User: The target is an acyl carrier protein from Micromonospora, possibly just one domain of it, and the binder is a nanobody.
Target sequence: MKEIVRGCMDSPSLDLQPDTDLWAAGITSMQVVRVMIAVEEEFEIELPEEVLTRETFTSVQAITQAVRELVAGESRVIGTSA
Starting nanobody: QVQLVESGGGLVQAGGSLRLSCAASGFTGIVWRMEWYRQAPGKEREGVARIYSDGHGTRYADSVKGRFTISRDNAKNTVYLQMNSLKPEDTAVYYCNVRTWSEFQLSESYWGQGTQVTVSA

Structure prediction before any mutation:
């Protein structure tokens, strides 16, 4: 997750820790969109609307937890529809 | 005010081609996912194709793979569906769907009015 966020922010010098506040570090809505796309592609999941919150994108840790809960709880498939 | 304008539908013979367009305007969030859906009479709406706004990921329903191509024109904020080798089973109303996101409005989903595609045998 950390490397996905680093790549989307294009901030190679950023000291990115799991709890680094991404909004305070200057993440933009466009960069969050890039993270959302990269996560859906990398993990082959569909992010539901309820996780697409400002709070979810506050830190690498928050994003990681949202994805982990999604994969563990629903087997990542819409697969509930598959 | 958000506007999605679909066009390009019509009547075509089996084996023919159509190109659907969906012109999108008026969004306050960032478009990140664009999709085509279709609904035949008496059936549930089904996903047909998806493209992400960065142009990387595309996905297709198995029933249209190899025949349909989704594409995007970033400059015009328009999504296209090229439909080749059309079959009578492709007869449906085709809808575009656009998803946006911003930190203030969060995720929003918008639907077009639909365009009829009819494929005659």
């Amino acid at each position: 997750m950390k490397e996905i966020v680093r790549g989307c922010m294009d901030s190679p010098s950023l000291d990115l820790q799991p709890d680094t506040d991404l909004w305070a570090a200057g993440i933009t809505s466009m960069q969050v969109v890039r993270v959302m796309i990269a996560v859906e592609e990398e993990f082959e999941i569909e992010l539901p609307e309820e996780v697409l919150t400002r709070e979810t994108f506050t830190s690498v840790q928050a994003i990681t937890q949202a994805v982990r809960e999604l994969v563990a709880g629903e087997s990542r498939v819409i697969g509930t529809s598959a | 005010q958000v506007q999605l304008v679909e066009s390009g539908g019509g009547l075509v013979q089996a084996g023919g081609s159509l190109r659907l367009s969906c012109a999108a305007s008026g969004f306050t969030g960032i478009v990140w996912r664009m999709e085509w859906y279709r609904q035949a009479p008496g059936k549930e709406r089904e996903g047909v194709a998806r493209i992400y706004s960065d142009g990387h990921g595309t996905r297709y329903a198995d029933s249209v793979k190899g025949r349909f191509t989704i594409s995007r024109d970033n400059a015009k904020n328009t999504v296209y569906l090229q439909m080749n080798s059309l079959k009578p089973e492709d007869t449906a109303v085709y809808y575009c769907n656009v998803r946006t996101w911003s930190e203030f409005q969060l995720s929003e989903s918008y639907w077009g009015q639909g365009t009829q595609v009819t494929v005659s045998a």
What is the site like?

Model: It is mostly helical, with hydrophobic target residues such as W23, V33, M36 and I37 alongside acidic E40, E41, E46 and E49. Numbering is sequential along each chain, with no antibody scheme. All structures and outcomes here are model predictions, untested by experiment.

User: What do Y52F and D54I in CDR2 do, together with S102T in CDR3?

Model: Predicted affinity is higher, and this mutant becomes the current lead. Binder F52 still lies against target I37, E40 and E41, without tyrosine's hydrogen bond to E40. Binder I54 keeps contact with target I37 and removes a negative charge near E41, which plausibly helps. Binder T102 makes no lasting contact. No single mutation can take the credit.

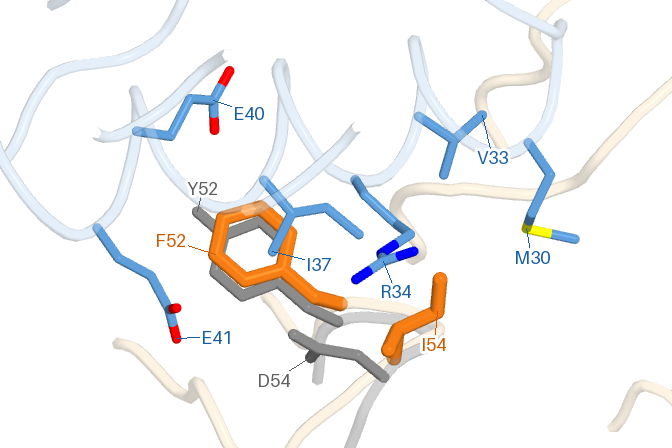
Y52F and D54I near target I37, E40 and E41, with old side chains gray, new ones orange and target residues blue. Only one of the repeated predictions is pictured each time, with dashes for its possible hydrogen bonds; a bond that most other predictions lack is treated as absent in the text.

User: What about F52Y, I54D and T102G?

Model: This mutant is inferior by the score. Binder Y52 regains the hydrogen bond to target E40, D54 still meets target I37, and G102 stays clear of the target. Hydrophobic side chains may suit I37 better, though the glycine could also matter.

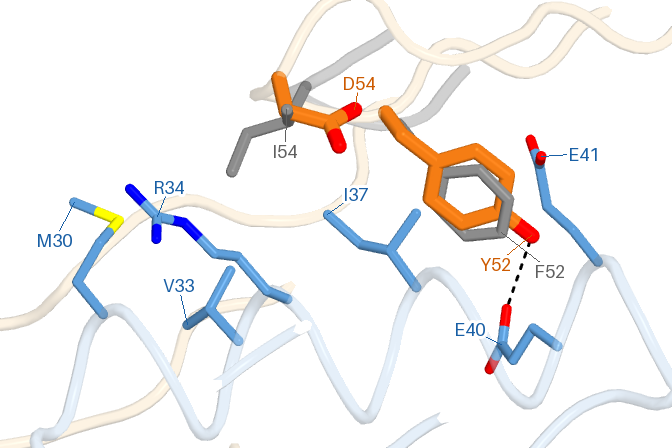
F52Y and I54D beside target I37, E40 and E41.

User: And W101Y with S107D, both in CDR3?

Model: The predicted effect is strongly negative. In the current lead, binder W101 covers target W23, S29, V32, V33, M36, L52, T53 and F57, while binder S107 pairs backbone to backbone with target L52. The mutant has no reliable pose, so its contacts cannot explain the loss.

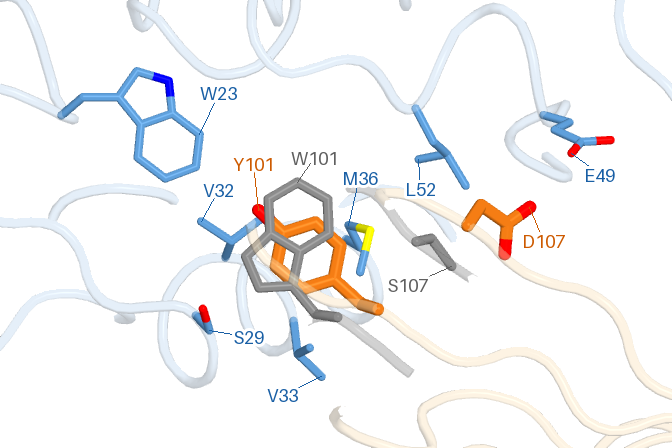
W101Y and S107D with target W23, M36, E49 and L52.

User: How does L106G in CDR3 fare?

Model: It is superior by the score and becomes the current lead. Both leucine and glycine only graze target L52 and T53. However, binder E103 takes over from Q105 against target W23 and R54, forming a salt bridge with R54. Glycine's flexibility may let the loop settle differently.

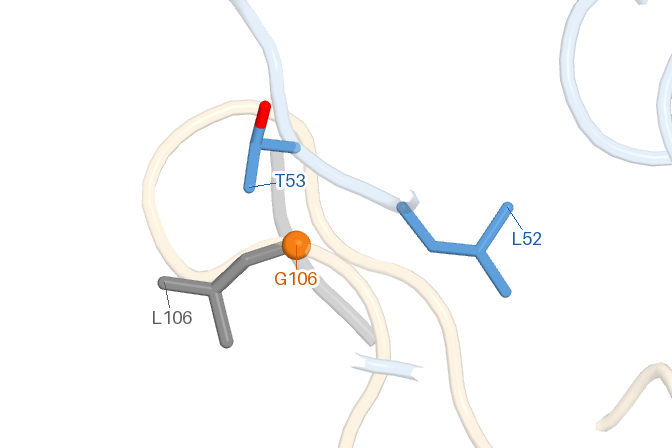
L106G next to target L52 and T53.

User: What happens with S53L in CDR2 plus W101Y?

Model: Predicted affinity is much lower. Binder Y101 keeps target S29, V32, V33 and M36 but loses W23, L52, T53 and F57, suggesting that its smaller ring cannot span the patch. Binder L53 loses serine's faint contact with target V33 and I37.

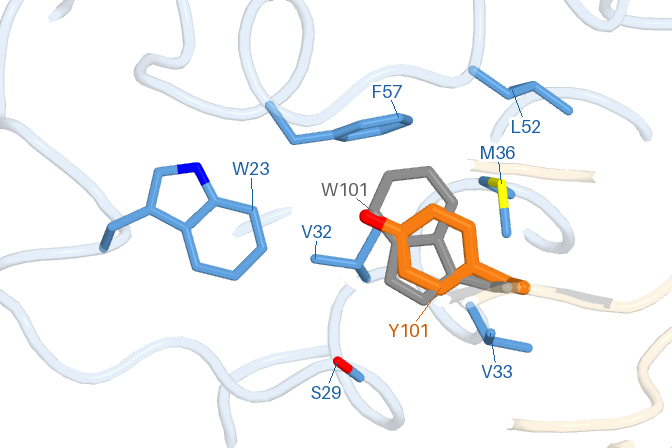
W101Y among target W23, V33, M36, L52 and F57.

User: Suppose I54D is paired with E103L?

Model: The mutant is far inferior by the score. Binder D54 only brushes target I37. Binder L103 still meets target W23 but loses R54 and the salt bridge, and binder F104 also leaves R54. Charge beside a hydrophobic residue and leucine beside a charged one may both cost something.

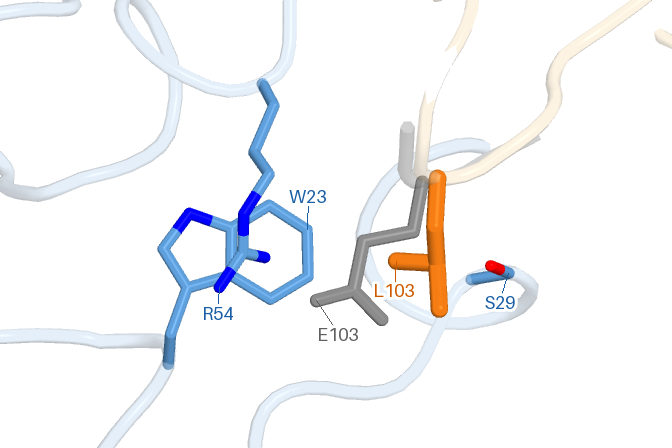
E103L near target W23, S29 and R54.

User: What does S107K do?

Model: Its predicted effect is strongly negative. Binder K107 touches target E49 and L52, but the backbone pairing with L52 disappears. Binder W101 gains a hydrogen bond to that backbone yet stops packing against target L52, T53 and F57. The long lysine seems to unsettle the loop.

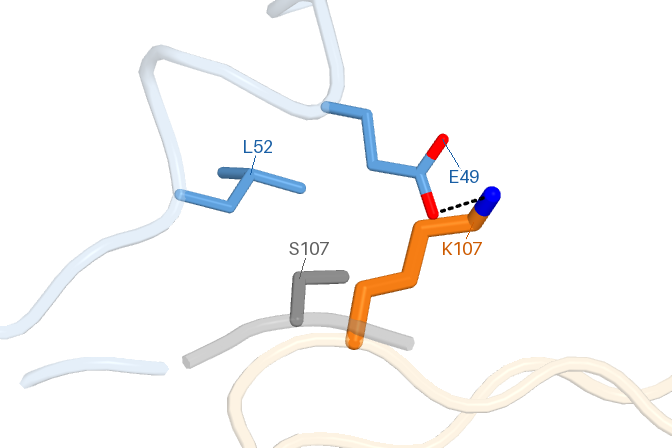
S107K beside target E49 and L52.

User: And I30S in CDR1 with I54R?

Model: Predicted affinity falls sharply. Binder I30 touches target S29, M30 and V33, whereas serine reaches only V33. The binder's new R54 lets go of target I37, and the pose shifts. Losing hydrophobic cover at both spots is a likely cause.

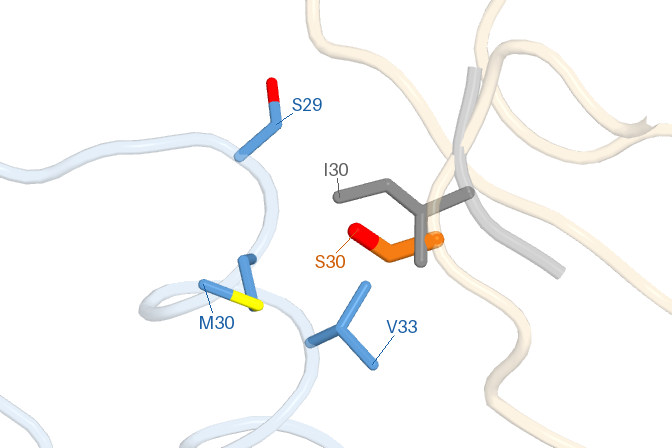
I30S by target S29, M30 and V33.

User: What about W101Y alone?

Model: It is inferior by the score. Binder Y101 again loses target W23, L52, T53 and F57, which supports a need for tryptophan's broad ring. The drop is smaller than with S53L included, so that leucine probably adds its own cost.

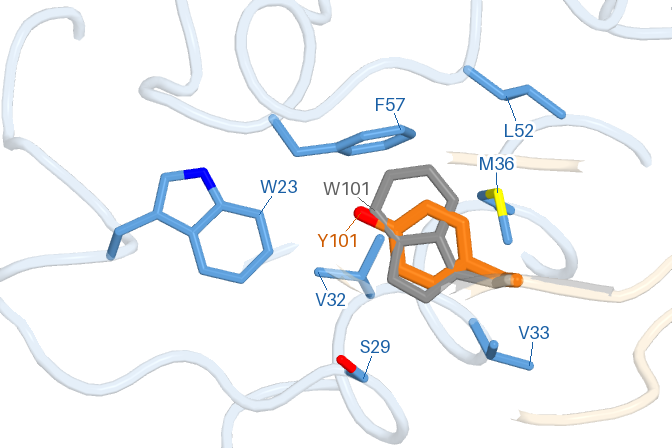
W101Y with target W23, V32, M36, L52 and F57.

User: And F52G together with W101Y?

Model: Here the predicted effect is strongly negative, and no dependable pose emerges. Glycine removes the binder ring that covers target I37, E40 and E41, presumably compounding the loss of the tryptophan.

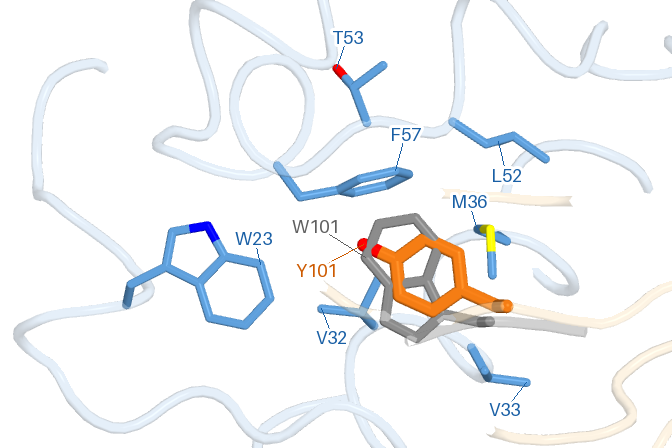
W101Y near target W23, M36, L52, T53 and F57.

User: How does E103D compare?

Model: Predicted affinity is essentially unchanged, so the current lead stays. The shorter binder D103 loses the salt bridge to target R54, but keeps W23 and hydrogen-bonds to target S29. One polar contact apparently substitutes for the other.

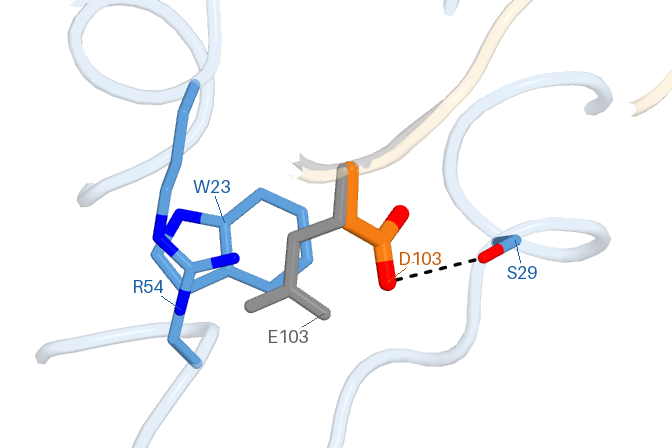
E103D among target W23, S29 and R54.

User: What if I30L accompanies E103D?

Model: The predicted effect is about neutral, and neither mutation is kept. Binder L30 covers target S29, M30 and V33 as isoleucine does, and D103 again bonds to target S29. A similar hydrophobic side chain seems acceptable at binder position 30.

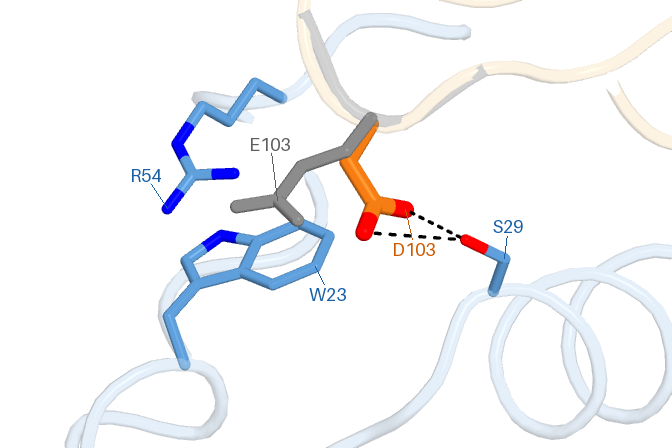
E103D with target W23, S29 and R54.

User: What comes of S53K and E103L?

Model: By the score, this mutant is far inferior. Binder K53 finds no stable partner, while L103 retains only target W23. Leucine can make neither glutamate's salt bridge nor aspartate's hydrogen bond, which may explain the drop, although E103L is not isolated here.

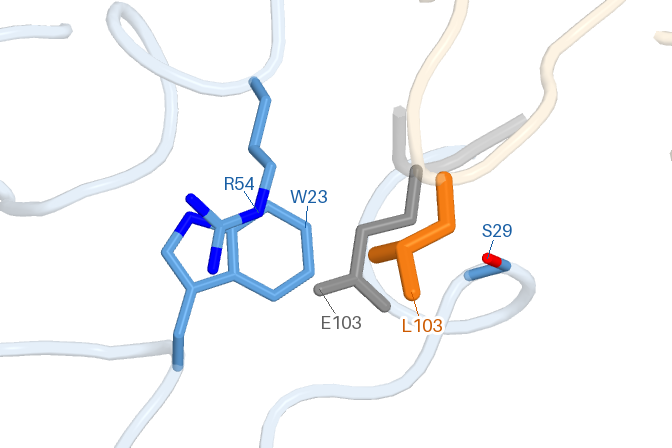
E103L beside target W23, S29 and R54.

User: And F52L with W101Y?

Model: Predicted affinity is much lower. The leucine at binder position 52 keeps target I37 but loses E40 and E41, and Y101 shows its usual reduced footprint. This is a larger drop than with W101Y alone, suggesting that phenylalanine's wider surface matters.

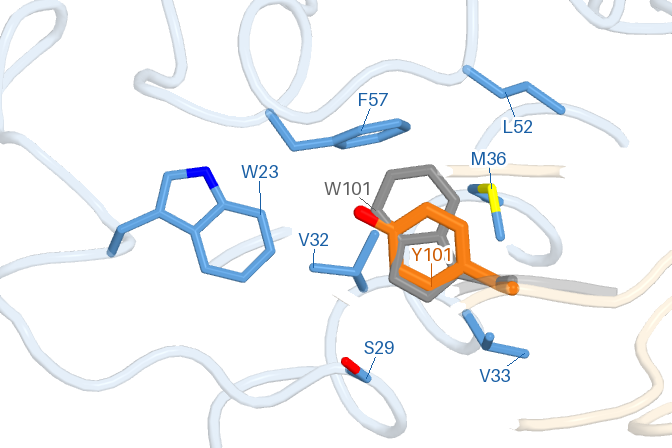
W101Y against target S29, V32, V33 and M36.

User: What do R99M and S109L in CDR3 do?

Model: The predicted effect is positive, making this the current lead. Binder M99 trades arginine's salt bridge with target E46 for packing against E49, and L109 preserves a backbone hydrogen bond to E49. Binder W32 gains target I37, while binder R33 gives up its E46 salt bridge, packs against target E40 and bonds to the backbone of target L47. Closer packing may outweigh the lost charge pairs, but the two mutations cannot be separated.

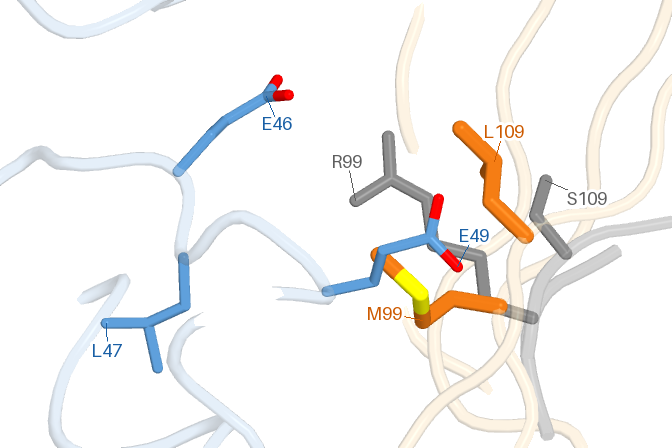
R99M and S109L near target E46, L47 and E49.

User: How about E103W with S107W?

Model: This mutant is far inferior by the score and lacks a trustworthy pose. In the current lead, binder E103 pairs with target R54, and S107 sits against target E49 and L52. Two bulky rings may simply not fit there.

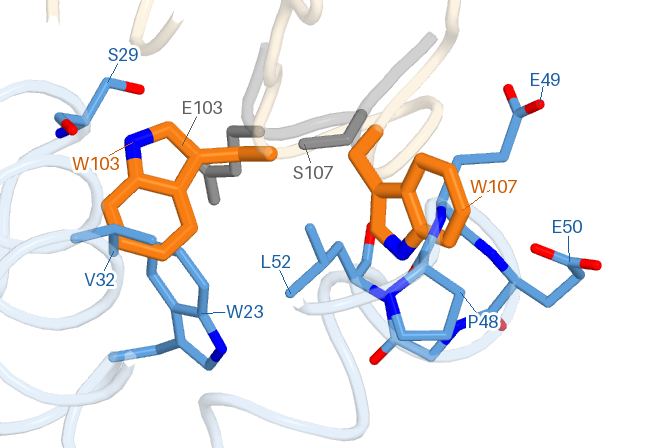
E103W and S107W, overlaid on the earlier design's pose, near target W23, S29, E49 and L52.

User: Which design is best overall, and what does this target want?

Model: The best carries Y52F, D54I, R99M, S102T, L106G and S109L. Its predicted affinity is much higher than the starting nanobody's, and its interface is modelled with confidence.
Final sequence: QVQLVESGGGLVQAGGSLRLSCAASGFTGIVWRMEWYRQAPGKEREGVARIFSIGHGTRYADSVKGRFTISRDNAKNTVYLQMNSLKPEDTAVYYCNVMTWTEFQGSELYWGQGTQVTVSA

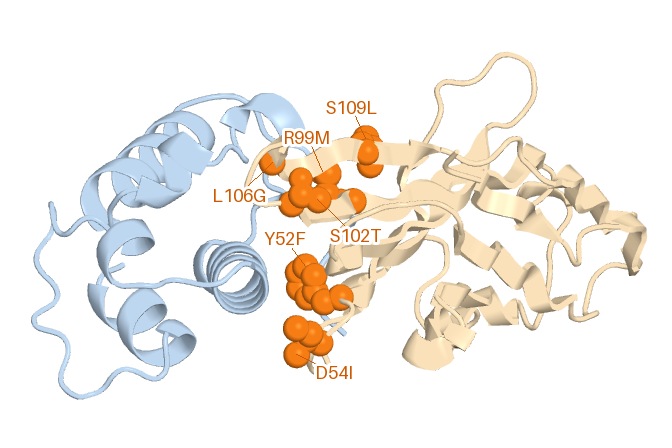
The final complex, with the target pale blue, the binder pale orange and side chains that differ from the start as orange spheres.

The predictions favor a hydrophobic center. Binder W101 spans the target patch from W23 and V33 to L52 and F57, with binder W32 alongside on V33, M36 and I37. They favor isoleucine or leucine at binder position 30, and F52 with I54 over target I37.

At the edges, they favor glutamate or aspartate at binder position 103, serine at 107 with its backbone paired to target L52, glycine at 106, and M99 with L109 by target E49. Binder R33 and R59 form salt bridges with target E40 and E44, though no mutant tests them.

The clearest things to avoid are tyrosine at binder position 101 and lysine at 107. From combined mutations, the predictions also disfavor smaller side chains at 52, larger ones at 53, charge at 54, serine at 30 and hydrophobic residues at 103.